Designing a minibinder against a nucleoside diphosphate kinase regulator

The surface this binder covers, on a nucleoside diphosphate kinase regulator from Bacillota, is a patchwork of strands, loops and short stretches of helix. Leucines, isoleucines and prolines provide greasy footholds among serines, asparagines and charged side chains.

The target sequence: MPKVIYITKTDKEKLKSIIDDAMKNGKMLDKSMRKLEEEIENADVVDSSGIPQNIITMNSRAILHLNQEDIEVSLVYPEDADLSTNKLSVLSPIGTAILGYREGDRIKWEVPSGVTEIEIKKVTYQPEASGDYHV

The starting binder, a helical protein of 83 residues: MSEEDREEIRRIASEIFERLKGKSEEEVREILKEAEKRMSKRKILRNAYIYLTKYLAFSVEPDEEELIEYVLKRVEEKEERER

A model of the two together, with the target as the first chain:
Amino acid sequence: MPKVIYITKTDKEKLKSIIDDAMKNGKMLDKSMRKLEEEIENADVVDSSGIPQNIITMNSRAILHLNQEDIEVSLVYPEDADLSTNKLSVLSPIGTAILGYREGDRIKWEVPSGVTEIEIKKVTYQPEASGDYHV
Amino acid sequence: MSEEDREEIRRIASEIFERLKGKSEEEVREILKEAEKRMSKRKILRNAYIYLTKYLAFSVEPDEEELIEYVLKRVEEKEERER
Repeated sequence: MPKVIYITKTDKEKLKSIIDDAMKNGKMLDKSMRKLEEEIENADVVDSSGIPQNIITMNSRAILHLNQEDIEVSLVYPEDADLSTNKLSVLSPIGTAILGYREGDRIKWEVPSGVTEIEIKKVTYQPEASGDYHV
Repeated sequence: MSEEDREEIRRIASEIFERLKGKSEEEVREILKEAEKRMSKRKILRNAYIYLTKYLAFSVEPDEEELIEYVLKRVEEKEERER
């Protein structure tokens, strides 16, 4: 079943700018970035103060179930990415798959090795829920 | 993990990375299916394959050295947990 994803207006505008800048620099959008662009365009836009606490937003931390393991990741803008600390760029295949989804969601996700499922087990930190609107 | 295992993982990961360059999605899937079968004979290689595919899912622009370092680190950590 299709899921309604939520995104703040601020995050929508910033993400569109990042995608636009990538295209201006001659970078071809890969499949994940095209999916992200489409999801942003069709998403329900909500105010930062009105976003449900269990939604993955930019700079959120979440526990995901993937490949029969639980992992805690941070979803970050590209400049903050660091695989050694599980800070995953929103432009990565997994980042584009989870943005805007809710705790408890199961996402059917196409990866290079096939189709797999991501379960969002818990959103452990959401800046908007903590009152940190400076992200 | 032994140095021999480390060198084997490095060699296989490097070979797979080189084969993936410029390939279509279908070709990548076929290459990774072959790699899974090749790496299925030993537990340490099965673990390396899992982390190789995770790296590809986590990275925006895959890099050979970054891939190798990620896989070796994760395999080492898993070996230590299972001791």

All structures and binding outcomes here are computed, and none has been checked by experiment. Each round makes substitutions in the current lead, the best binder so far.

Round 1. What's the likely effect of leucine in place of Val60 and methionine in place of Glu66?

Prediction: Likely a large loss in binding. Val60, in a loop, rests against the target's Leu91 and Ser92, while Glu66 in helix 4 grazes target Leu83. The variant cannot be placed reliably on the target, so neither substitution can be singled out.

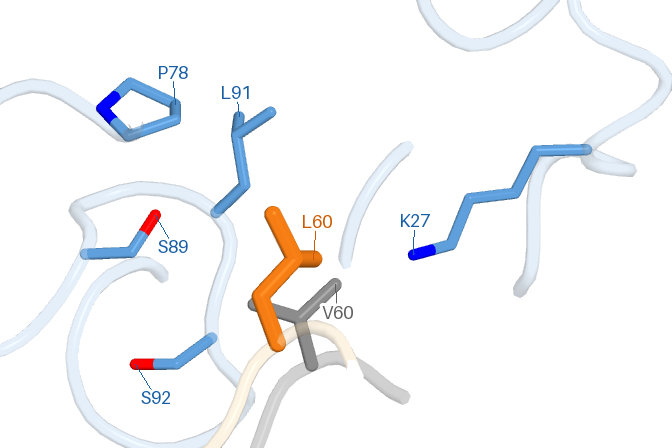
Leucine (orange) in place of Val60 (gray), with target residues including Leu91 and Ser92 in blue. Each close-up shows one of several predicted models, with close polar atoms joined by dashes; the text counts only contacts that most of the models share.

Round 2. Could valine in place of Ile31 and methionine in place of Leu67 cost the binder some grip?

Prediction: No, the modelled grip tightens greatly. Neither position, in helices 2 and 4 respectively, holds a lasting target contact before or after. Elsewhere, binder Tyr51 and Leu56 gain contacts with target Glu69 and Pro112, and binder Lys54 hydrogen-bonds to the backbone of target Leu66, although a contact with target Trp109 goes. Internal repacking may shift helix 3. This becomes the current lead.

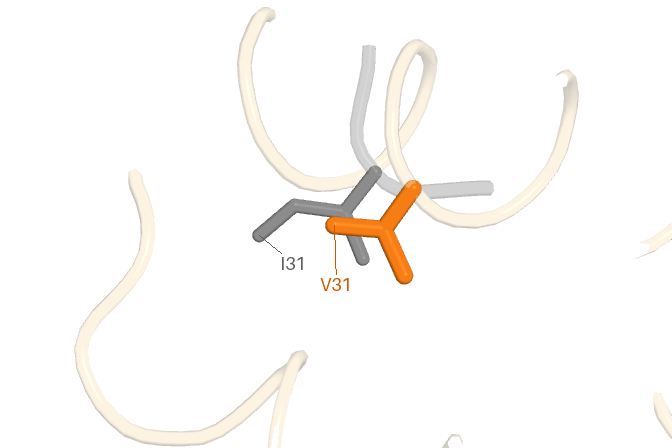
Valine in place of Ile31, with no target residue near enough to draw.

Round 3. Are valine in place of Arg29 and alanine in place of Leu32 expected to increase affinity?

Prediction: No; a large decrease is expected. In helix 2, Arg29 forms a salt bridge with target Glu110, and Leu32 covers target Pro112 and Ser113. No dependable binding arrangement emerges with the shorter side chains, perhaps because charge pairing and nonpolar coverage go together.

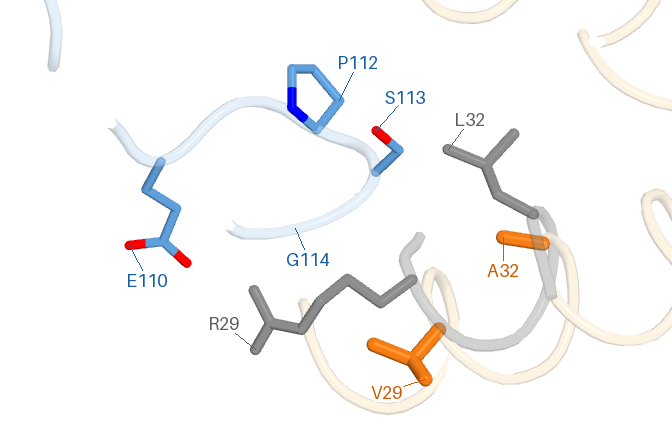
Valine and alanine in place of Arg29 and Leu32, overlaid on the earlier pose beside target Glu110, Pro112 and Ser113.

Round 4. What's the likely effect of isoleucine in place of Lys54?

Prediction: Likely a gain in binding. This helix 3 position gives up its salt bridge to target Glu69 and its hydrogen bond to target Leu66. Isoleucine instead nestles among the target's Leu66, Asn67, Glu69 and Ile71, and binder Thr53 gains a hydrogen bond to target Asn67. A branched hydrocarbon probably suits this partly greasy spot better than a charge that must shed water. Ile54 joins the current lead.

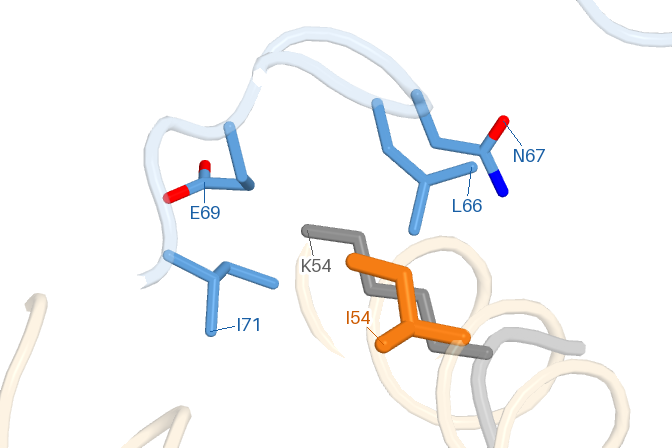
Isoleucine in place of Lys54, among target Leu66, Asn67, Glu69 and Ile71.

Round 5. Could threonine in place of Ile16 cost the binder some grip?

Prediction: Yes, the modelled grip loosens. Neither side chain makes steady contact with the target, so the interface offers no explanation. Polar threonine might support helix 1 less well.

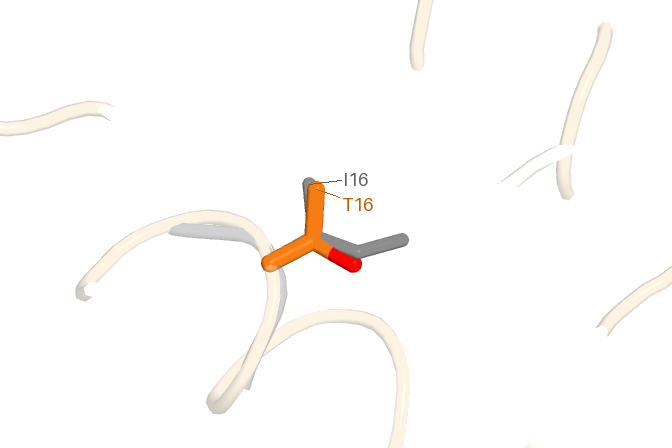
Threonine in place of Ile16, with no target residue close enough to show.

Round 6. Are leucine in place of Tyr49 and asparagine in place of Phe58 expected to increase affinity?

Prediction: No; a steep decrease is expected. In helix 3, Tyr49 only brushes target Ser113, but Phe58 sits in a hydrophobic pocket of target Leu66, Ile71, Val73, Leu83, Leu88 and Ile94. The variant finds no convincing fit. Polar asparagine may suit that pocket poorly, though losing Tyr49 could also matter.

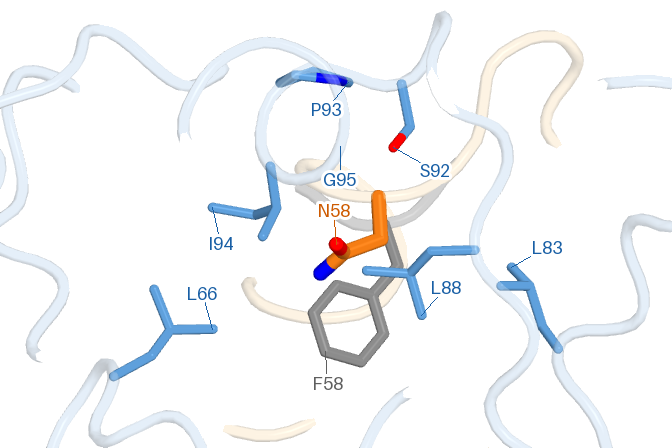
Asparagine in place of Phe58, overlaid on the earlier pose near target Leu66, Leu83, Leu88 and Ile94.

Round 7. What's the likely effect of arginine in place of Ser40 and alanine in place of Phe58?

Prediction: Likely no real change. Position 40, in helix 2, has no stable target contact either way. Alanine keeps only target Leu83 from the pocket, suggesting that the ring contributes less than its contacts imply, unless arginine compensates. The current lead stays.

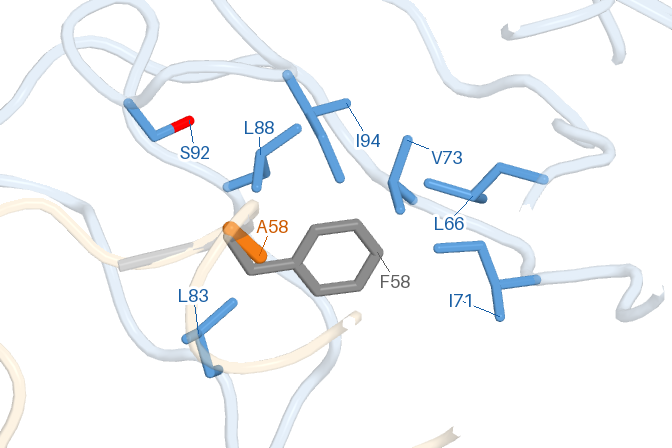
Alanine in place of Phe58, facing target Leu66, Ile71, Leu83, Leu88 and Ile94.

Round 8. Could glycine in place of Glu4, tyrosine in place of Phe17, phenylalanine in place of Tyr51 and alanine in place of Phe58 cost some grip?

Prediction: No, the modelled grip tightens. Positions 4 and 17, in helix 1, remain outside the interface. Phe51 in helix 3 lacks tyrosine's hydroxyl and loses the hydrogen bond to target Glu69, but still leans on that residue, as binder Lys78 now does. Ala58 again touches only target Leu83. The credit cannot be divided, and all four substitutions enter the current lead.

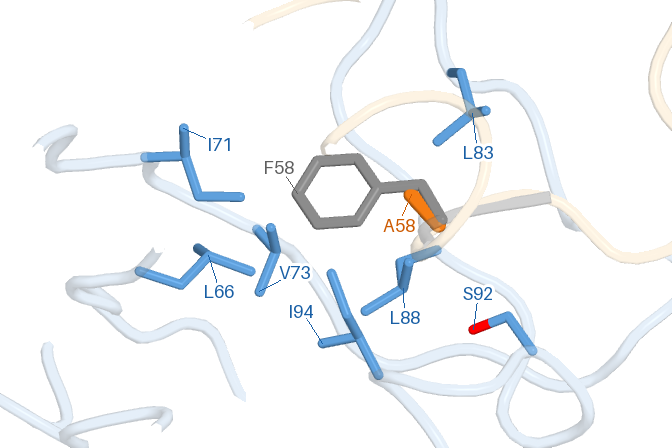
Alanine in place of Phe58, with target Ile71, Val73, Leu83 and Leu88 among the residues shown.

Round 9. Are tyrosine in place of Leu32 and methionine in place of Ala58 expected to increase affinity?

Prediction: No; a large decrease is expected. Tyrosine retains the contacts with target Pro112 and Ser113, and methionine adds target Leu88. However, binder Arg29 loses its salt bridge to target Glu110, and binder Leu56 leaves target Pro112. The added bulk may disturb how the helices sit.

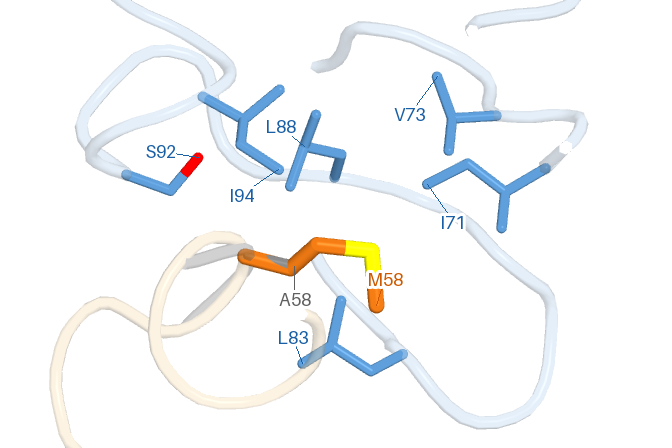
Methionine in place of Ala58, near target Leu83, Leu88 and Ile94.

Round 10. What's the likely effect of arginine in place of Phe51?

Prediction: Likely a large loss in binding. Arginine adds a salt bridge to target Glu69, but binder Ile54 and Lys78 stop packing against that glutamate, and binder Ile50 parts from target Asn67. The new charge pair seems not to repay the lost packing.

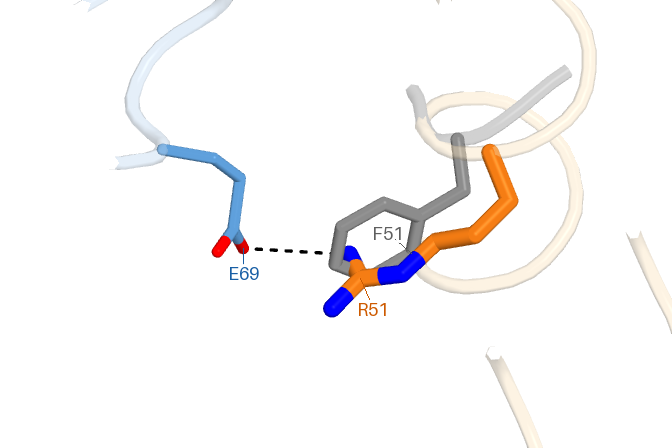
Arginine in place of Phe51, beside target Glu69.

Round 11. Could proline in place of Val60 cost the binder some grip?

Prediction: Yes, the modelled grip loosens. Proline keeps target Ser92 but trades target Leu91 for Ser89. Its rigid ring may reshape the binder's loop at the expense of a useful hydrophobic contact.

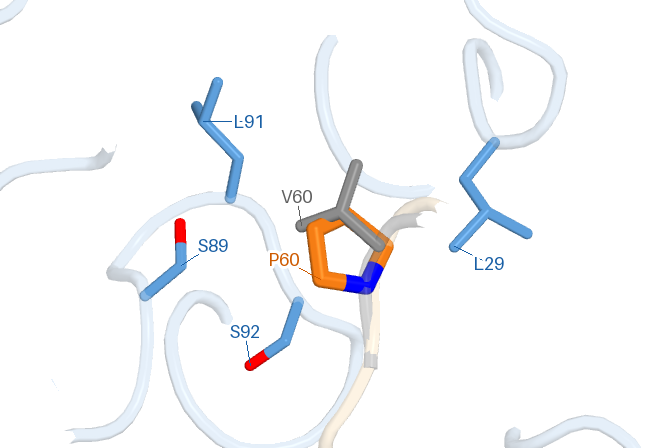
Proline in place of Val60, near target Ser89, Leu91 and Ser92.

Round 12. Is leucine in place of Ala58 expected to increase affinity?

Prediction: No; a decrease is expected. Leucine reaches beyond the target's Leu83 to its Ile71, Leu88 and Ile94, yet binder Leu32 and Leu56 both lose target Pro112. In this lead, filling the pocket appears to come at the cost of packing elsewhere.

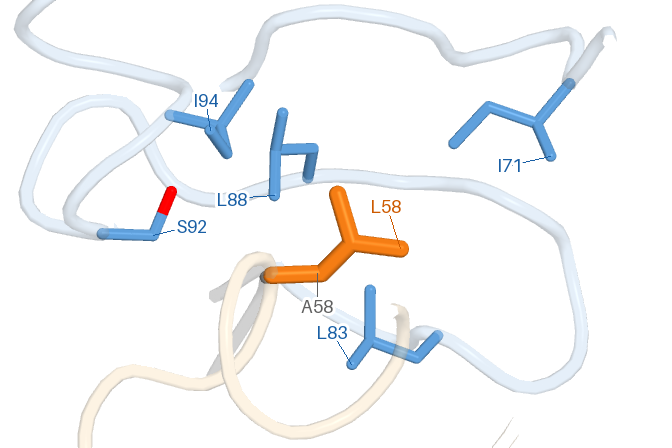
Leucine in place of Ala58, among target Ile71, Leu83, Leu88 and Ile94.

Round 13. What's the likely effect of tyrosine in place of Leu32 together with leucine in place of Ala58?

Prediction: Likely a large loss in binding. Leucine fills the pocket again, while position 32 loses target Ser113, and binder Leu56 and Ala57 lose target Pro112 and Val111 respectively. The drop exceeds that for leucine alone, suggesting that tyrosine adds its own penalty.

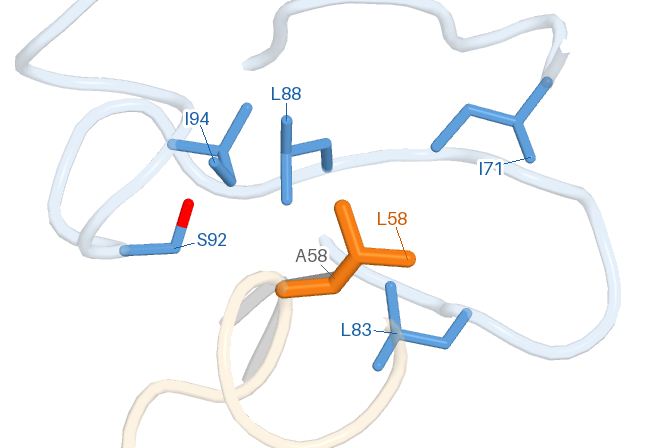
Leucine in place of Ala58, beside target Ile71, Leu83, Leu88 and Ile94.

Round 14. Could glutamate in place of Arg29 and arginine in place of Lys78 cost some grip?

Prediction: Yes, the modelled grip loosens. Glu29 touches target Gly114 but cannot form the salt bridge with target Glu110. Arg78, in helix 4, keeps the salt bridge to target Glu69 without lysine's packing. Charge reversal is a plausible cause, but either substitution could contribute.

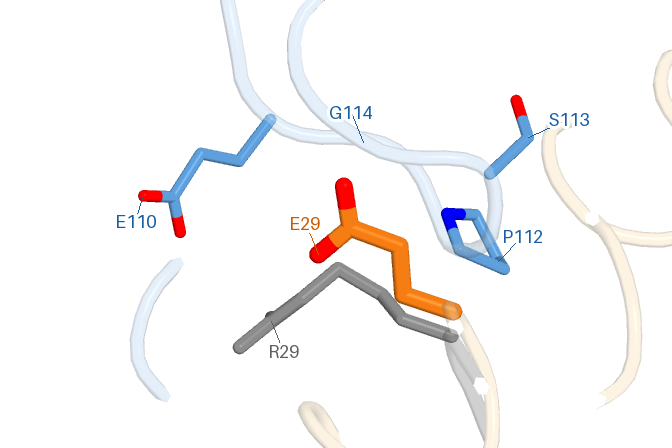
Glutamate in place of Arg29, near target Glu110 and Gly114.

Round 15. Is serine in place of Glu66 expected to increase affinity?

Prediction: No; little change is expected. Glutamate only skims target Leu83 and serine makes no lasting contact, so there seems little to lose. The current lead keeps Glu66.

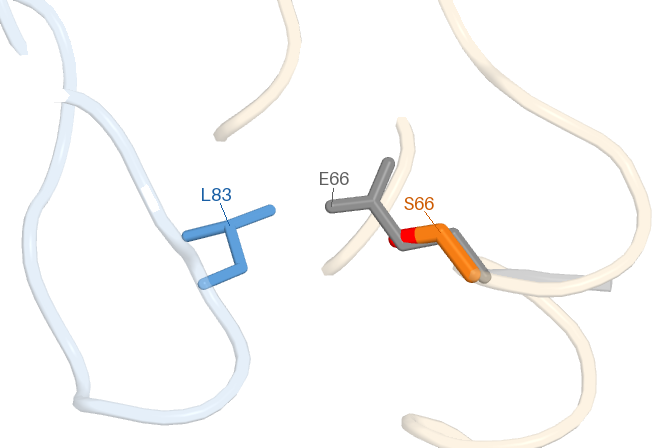
Serine in place of Glu66, near target Leu83.

Round 16. What's the likely effect of tyrosine in place of Ala58 and histidine in place of Ser59?

Prediction: Likely a large loss in binding. Ala58 touches target Leu83, and the loop residue Ser59 lightly meets target Leu83, Ser92 and Pro93. No trustworthy complex emerges for the variant. A buried hydroxyl or a crowded loop could be responsible.

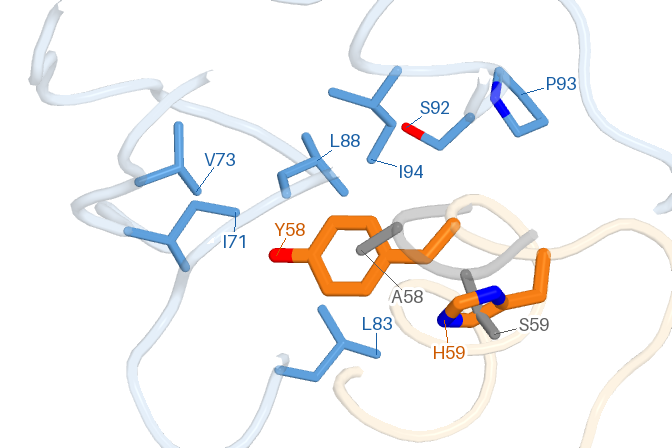
Tyrosine and histidine in place of Ala58 and Ser59, near target Leu83, Ser92, Pro93 and Ile94.

The best design overall comes from round 8 and is predicted to bind far better than the start. It carries Gly4, Tyr17, Val31, Phe51, Ile54, Ala58 and Met67.

Its sequence: MSEGDREEIRRIASEIYERLKGKSEEEVREVLKEAEKRMSKRKILRNAYIFLTIYLAASVEPDEEEMIEYVLKRVEEKEERER

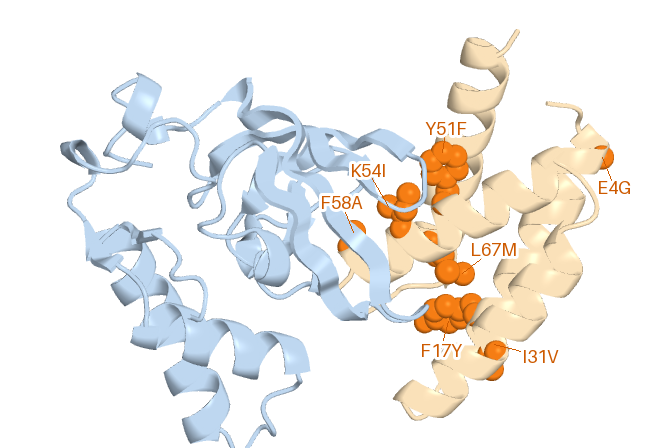
The final complex, with the target pale blue, the binder pale orange and the substituted side chains as orange spheres.

For this target, the predictions favor a largely nonpolar face on helix 3. Ile54 has the clearest support, lying against target Leu66, Asn67 and Glu69, with an uncharged aromatic at binder position 51 beside it. Binder Thr53 hydrogen-bonds to target Asn67, and Ala57 makes a backbone hydrogen bond with target Ile94. Alanine suffices at binder position 58, although earlier leads accommodate phenylalanine.

Around that face, they favor modest aliphatic side chains: Val28, Leu32 and Leu56 on target Pro112, and Val60 on target Leu91. Complementary charges complete the interface, with binder Glu25 meeting target Lys31, Arg29 meeting target Glu110, and Lys78 and Arg81 meeting target Glu69. Away from the interface, Val31 and Met67 help as a pair.

The predictions disfavor arginine at binder position 51, proline at 60, threonine at 16 and leucine at 58. Paired substitutions also caution against tyrosine at 32 and removing Arg29. A new salt bridge or a fuller pocket appears to be a poor trade when it loosens the surrounding packing.